Fitting a small binder to a SpoIIAA-like protein

The site on this SpoIIAA-like protein from Hymenobacter posed a mixed chemical problem. A strand offered backbone hydrogen bonds, while the helix beside it set greasy side chains among polar and acidic ones. A partner had to cover the greasy parts without stranding polar groups away from water.

The target sequence: MSIPGSALADAPDPRRNLRLMDEEQPFFLHDEYGLPLLRYTYYPAEQLLHTQWYGNLTADSVIFGAQTTLVLAQQLGYAYLLNDTSQTTGDWSEAMAWLEYEWLPQAQEYGLRACAYVYTQNMDNQLMALDFLTHLEAYLPIKPFPDLEAARAWLLQQR

The starting binder, a 63-residue miniprotein: MRRRRSRKRSITIRKGKYSITFYASEPITEEQEEEIEAAIERSKSPPFFSPELLREVREVLSR

A model of the two together, with the target as the first chain:
């Protein structure tokens, strides 16, 4: 799958795509059982927010975590979202309409320029999720990846 | 309780069934905790964390 984002930016320095600079202290969202749901790590030099999800995701938990990213966008000014679901299970398909029609326009209004999505090999609705992300490419550079390193490298090239 | 210079490095805030934990790079002072508690008291946002609350917490913890 080709990456349309390369046509949207000046030729970035390839070596800058290999490592992130110093991060701010991460912070954590916990679910109704007190278990980790979402870890947020912000890299200010890159304007990159890494969101690491955990556990069995539901539409409710996805909406809550994604809404919190909108709150953070207003404060951090991140432009690049490294959305990592590699450690998760569950069916959040009922959140997809909200993500497309409520979340995404607000994220773009607050400055989101590109999103890399790291998918799980064990996701119950993996094909639906990947199809949903392809649909979102019409709005901004959004690309799925099987691993974090590739996702990070691609996202940093969208700068 | 007397003033304390060394404390835990995290603060947890609840909203409904979810909670968010922030970590500080330095131990949190009693004054910082009191400022965060006051910000929580002022916050009456609906089902989500308010932008103002999270901003205040992050600002206090960055001092």
């Amino acid at each position: 799958m080709s990456i349309p984002g390369s046509a949207l930016a000046d030729a970035p320095d390839p070596r800058r795509n290999l490592r992130l600079m110093d991060e701010e202290q991460p912070f954590f969202l916990h679910d109704e059982y007190g278990l980790p749901l979402l870890r947020y790590t912000y890299y200010p030099a890159e304007q990159l927010l890494h969101t690491q999800w955990y556990g069995n995701l539901t539409a409710d938990s996805v909406i809550f975590g994604a809404q919190t990213t909108l709150v953070l966008a207003q404060q951090l000014g991140y432009a690049y979202l490294l959305n990592d679901t590699s450690q998760t299970t569950g069916d959040w398909s009922e959140a997809m309409a909200w993500l497309e029609y409520e979340w995404l326009p607000q994220a773009q209004e607050y400055g989101l320029r590109a999103c890399a999505y790291v998918y799980t090999q064990n996701m119950d609705n993996q094909l639906m999720a990947l199809d949903f992300l392809t649909h979102l490419e019409a709005y901004l550079p959004i690309k799925p990846f099987p691993d974090l390193e590739a996702a990070r490298a691609w996202l940093l090239q969208q700068r | 309780m007397r003033r304390r210079r060394s404390r835990k490095r995290s603060i947890t805030i609840r909203k409904g069934k979810y909670s968010i934990t922030f970590y500080a790079s330095e131990p949190i002072t009693e004054e910082q905790e009191e400022e965060i508690e006051a910000a929580i008291e002022r916050s009456k946002s609906p089902p989500f964390f308010s932008p103002e609350l999270l901003r205040e917490v992050r600002e206090v913890l960055s001092r």

Every structure and outcome here came from computing and assessing modelled interfaces, and none was measured.

At the start, the binder's second strand paired with the target's F28 and H30. Binder residues F48 and F49, in a loop, and P51 and L54, in the second helix, lay against the target helix bearing F64 and V71. Each candidate was built on the best design so far and compared with it.

The first candidate carried I20→R, where the second strand's isoleucine rested on the target's F27. The predicted verdict was weaker binding. No reliable pose emerged, perhaps because a long, charged side chain suited that hydrophobic spot poorly.

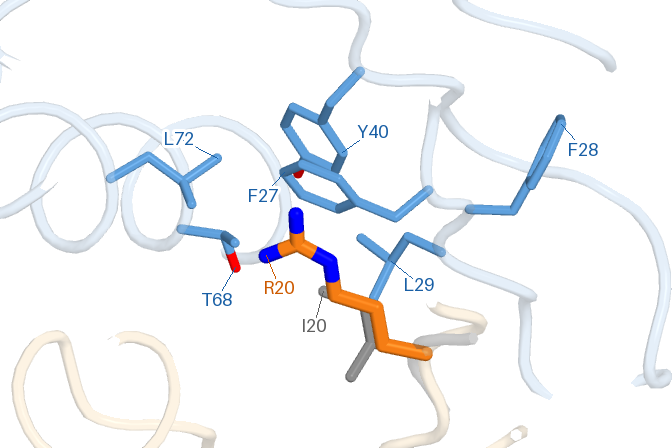
I20→R laid onto the earlier pose near target F27, F28 and L29, with the old side chain gray, the new one orange and the target's residues blue. Throughout, dashed lines are the polar contacts of just the one model drawn; the text follows the consensus of the predictions, so the two can differ.

Next came P47→W, at a binder loop proline that only grazed the target's F64. The modelled result was a loss of binding. The complex could not be placed with confidence, and the bulky indole may have disturbed the loop leading into F48 and F49.

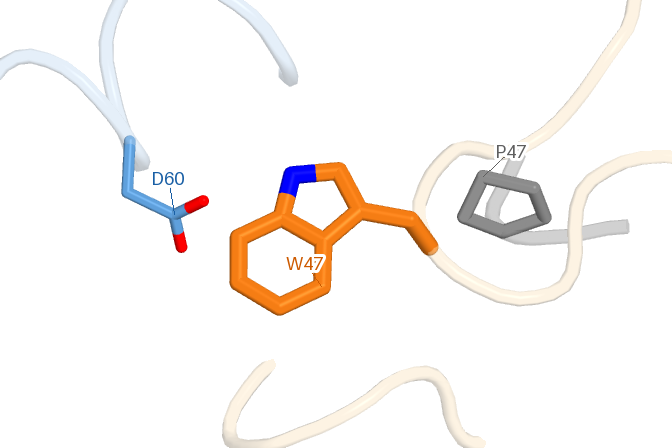
P47→W, with the target's D60.

A24→G removed a methyl group just past the binder's second strand, where alanine had no lasting target contact. It raised the predicted affinity and was kept. Glycine made no contact either, but its neighbour Y23 now reached the target's Q25, possibly helped by a freer backbone.

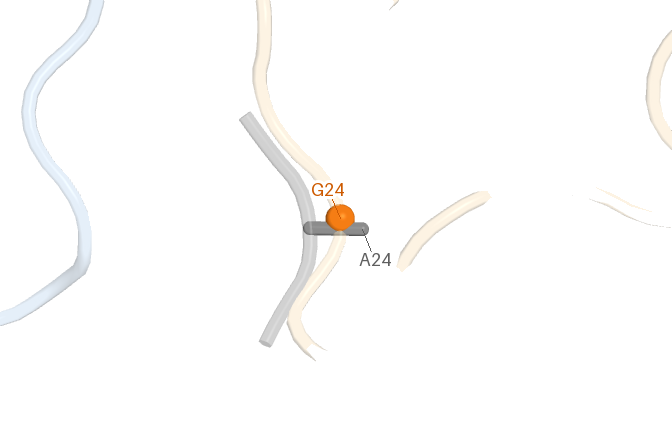
A24→G, with no target residue close enough to draw.

S19→T altered a binder strand residue whose backbone was hydrogen-bonded to that of the target's H30. This candidate showed a loss in computed affinity. Its pose was uncertain. Threonine usually suits strands, so the cause was unclear, though its extra methyl may have been awkward here.

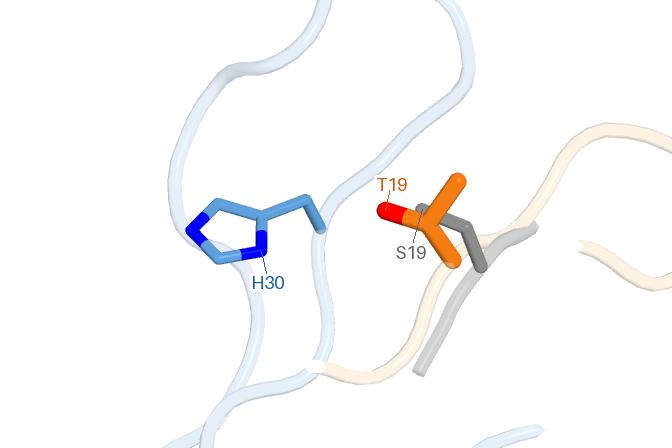
S19→T, beside the target's H30.

K17→R changed a binder loop lysine that lay against the target's E32, shared a backbone hydrogen bond with it, and formed a salt bridge with target D60. Predicted binding was about the same, and lysine stayed. Arginine held those contacts and also paired with E32's charge, but exposed salt bridges often earn little because water competes for them.

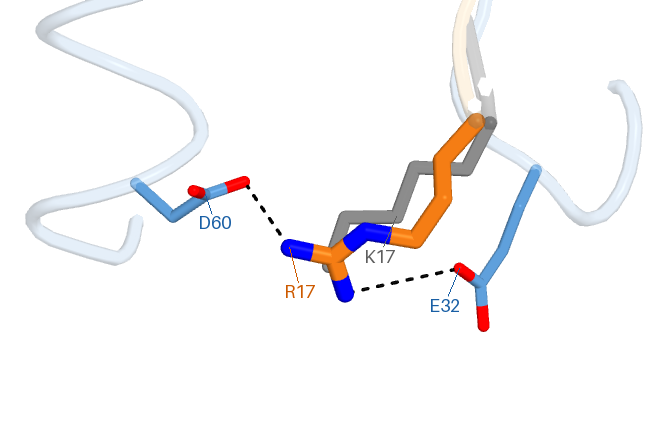
K17→R, with the target's E32 and D60.

E35→Q neutralized a glutamate in the binder's first helix that had no regular contact with the target. The computed verdict was improved binding, and the replacement was carried forward. Glutamine also stayed clear of the interface. Shedding negative charge might have helped against an acidic target, but no contact explained the gain.

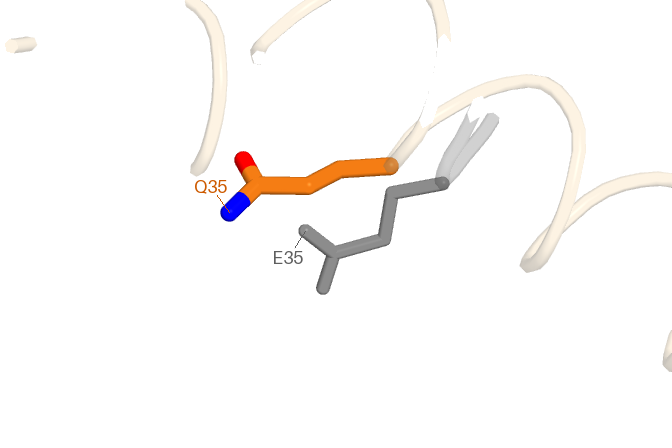
E35→Q, with no target residue within drawing range.

P51→A came in the binder's second helix, where proline touched the target's V71 and Q74 and its backbone hydrogen-bonded to Q75. The result was an improvement in predicted binding, so alanine was retained. Of those contacts it kept only Q74. Fewer contacts thus went with a better outcome, perhaps because the helix settled more comfortably without the rigid ring.

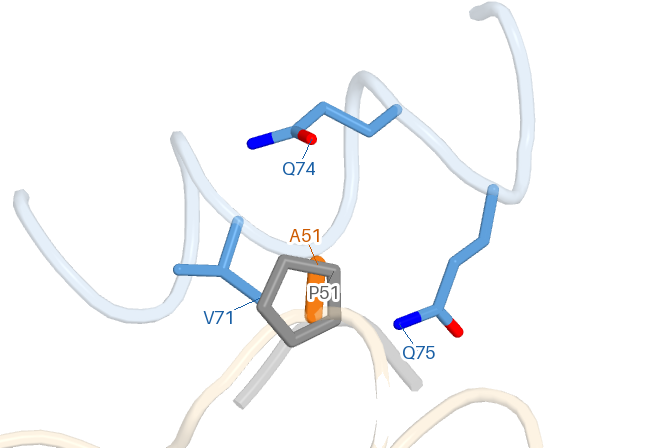
P51→A, near the target's V71, Q74 and Q75.

Further along that helix, R55→K replaced an arginine that just brushed the target's Q75. It lowered the expected affinity. Yet lysine leaned on Q75 and hydrogen-bonded to it through its own backbone, so the contacts did not account for the loss.

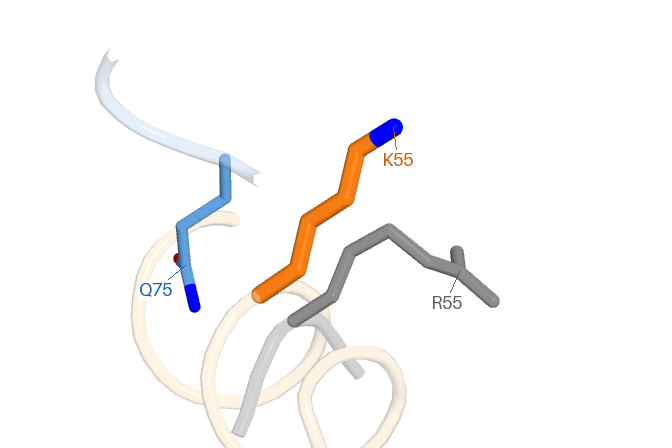
R55→K, beside the target's Q75.

F22→Y added a hydroxyl to a binder strand ring that sat against the target's F27. Computed affinity fell far below that of the best design so far. Tyrosine still met F27, but binder Y23 lost target Q25. The hydroxyl may have lacked room or a partner, nudging the end of the strand.

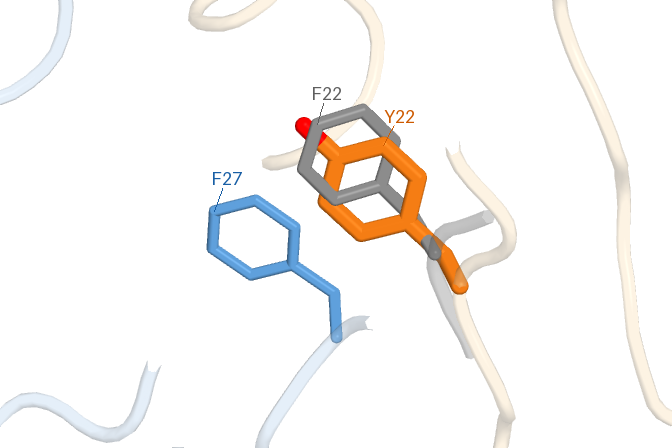
F22→Y, against the target's F27.

The next candidate combined E30→K, in the binder's first helix and out of steady reach of the target, with P47→G, at the loop proline skimming target F64. Together they tightened predicted binding, and both were kept. Lysine made no lasting contact, and glycine still only skimmed F64. A more positive charge or a more pliable loop could have helped, but neither replacement was tried alone.

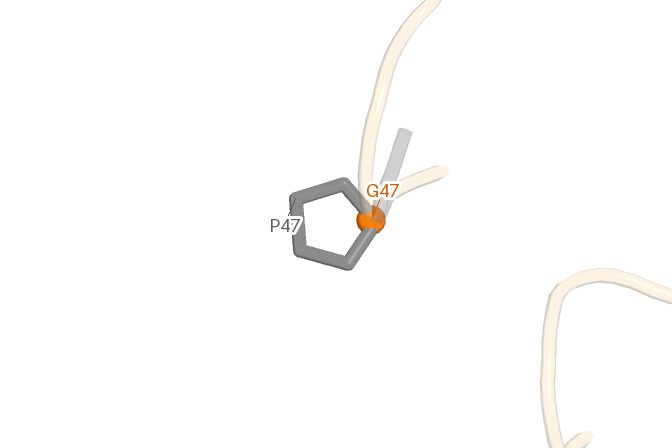
P47→G, with no target residue near enough to show.

F48→L and F49→M were also made together. In the binder's loop, F48 had covered the target's I63, F64 and Q67, and F49 had leaned on F64. The predicted verdict was much weaker binding. Leucine kept only Q67, and methionine hardly reached target V71. Binder L54 gained target Q75, while Y23 lost Q25. Uncovering F64 was the likely cost, though the blame could not be divided between the replacements.

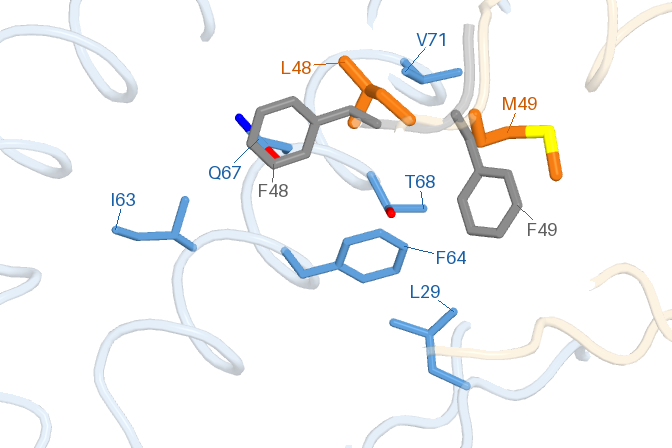
F48→L and F49→M, among target residues including I63, F64, Q67 and V71.

K15→V shortened a lysine in the binder's first strand that lay against the target's F64. The modelled result was a large loss of binding. Valine still touched F64, and binder I20 gained target L29, so the contacts gave no clear reason. Lysine's reach or its charge may have mattered.

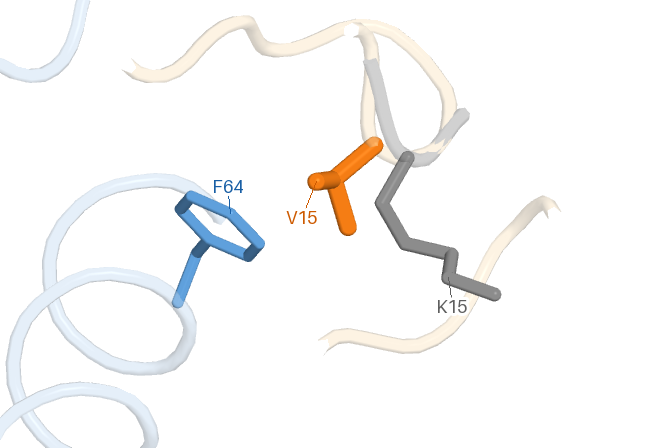
K15→V, next to the target's F64.

K17→R then came up again, with the binder's lysine now bridging to both E32 and D60 of the target. It left predicted affinity about level and was not adopted. Arginine kept the salt bridges, though not the backbone hydrogen bond to E32. Either positive side chain seemed to serve.

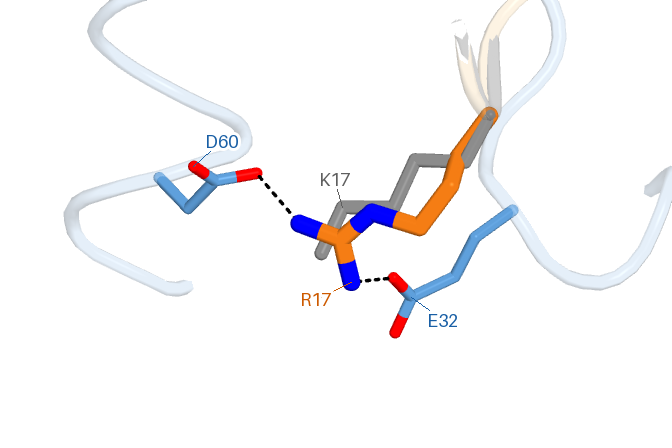
K17→R in the updated binder, with the target's E32 and D60.

Another candidate paired Y23→S, at a binder strand tyrosine resting on target Q25 and F28, with A51→L, at the helix alanine touching target Q74. It showed a steep drop in computed affinity. No trustworthy pose was found. Losing the ring, crowding the helix, or both could have been responsible.

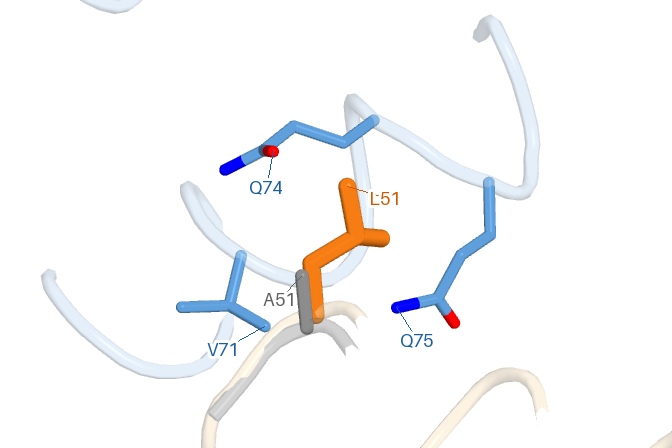
A51→L laid onto the earlier pose, near the target's V71, Q74 and Q75.

S50→L enlarged a binder loop serine that lightly touched the target's V71. It greatly loosened predicted binding. Leucine only brushed target T68. Binder I20 gained target L29 and A51 gained V71, but F48 lost F64 and Q67, and Y23 lost Q25. The larger side chain apparently displaced the loop and its aromatic contacts.

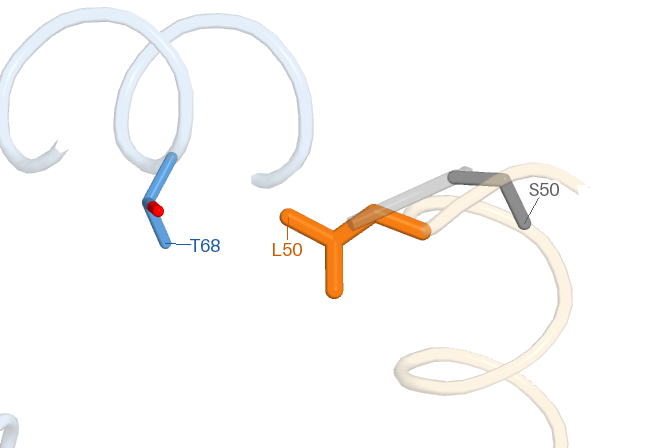
S50→L, near the target's T68.

A38→E put a charge in the binder's first helix, where alanine made no persistent target contact. The computed verdict was steady binding, and alanine remained. Glutamate likewise stayed off the target. Its indifference cautioned against reading the earlier gains in this helix as a simple matter of net charge.

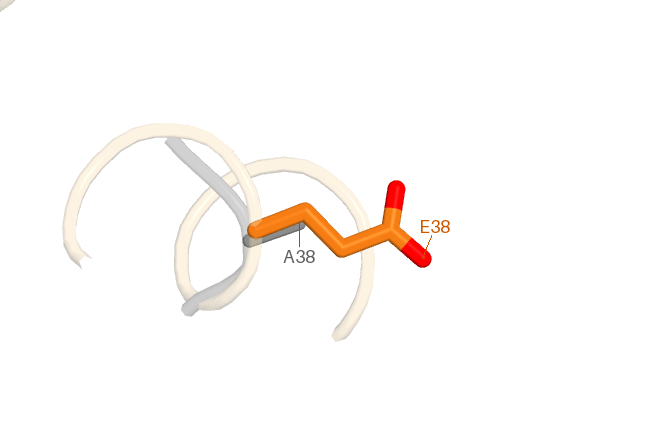
A38→E, with no target residue close enough to appear.

Y18→R replaced a binder strand tyrosine that nestled among the target's D31, L37, S61 and F64, hydrogen-bonding to D60 and to the backbone of S61. The predicted result was a severe loss of binding. The model gave no dependable pose. Despite the nearby acids, arginine probably could not stand in for a flat ring tipped with a hydroxyl.

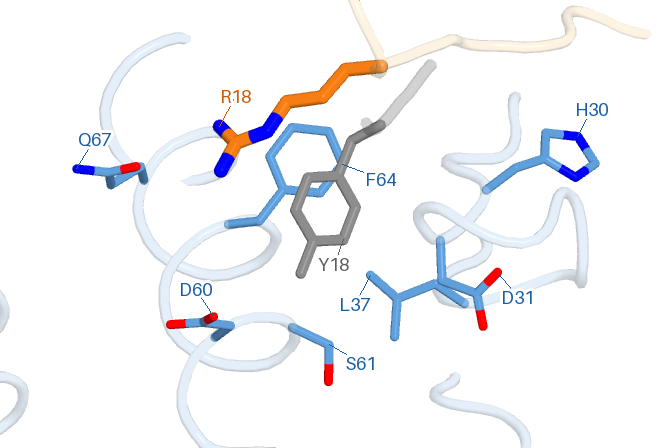
Y18→R, among target residues including D31, L37, D60, S61 and F64.

The best design overall carried A24→G, E30→K, E35→Q, P47→G and P51→A. It was predicted to bind far better than the start, with a confidently modelled interface.

Its sequence: MRRRRSRKRSITIRKGKYSITFYGSEPITKEQEEQIEAAIERSKSPGFFSAELLREVREVLSR

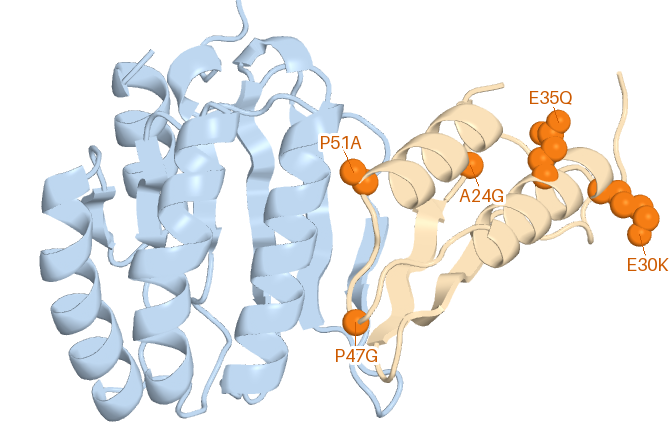
The final complex, with the target pale blue, the binder pale orange and the side chains that differ from the start as orange spheres.

In sum, the predictions favored a binder strand paired with the target's F28 and H30 through S19 and T21. Along it they favored tyrosine at 18 for the pocket by target D60 and S61, hydrophobic I20 and F22 against target F27, and probably the ring of Y23 over target F28. Around the target's F64 they favored the binder's aromatic pair F48 and F49, along with K15. Either lysine or arginine at binder position 17 suited the target's E32 and D60, while arginine was preferred to lysine at 55, facing target Q75.

The modelled gains came at the margins or away from the interface, with small residues at binder positions 24 and 51, glutamine at 35, and K30 together with G47. The predictions argued against arginine at 18 or 20, bulk at 47 or 50, valine at 15, stripping the rings from 48 and 49 together, and even such modest additions as a methyl at 19 or a hydroxyl at 22.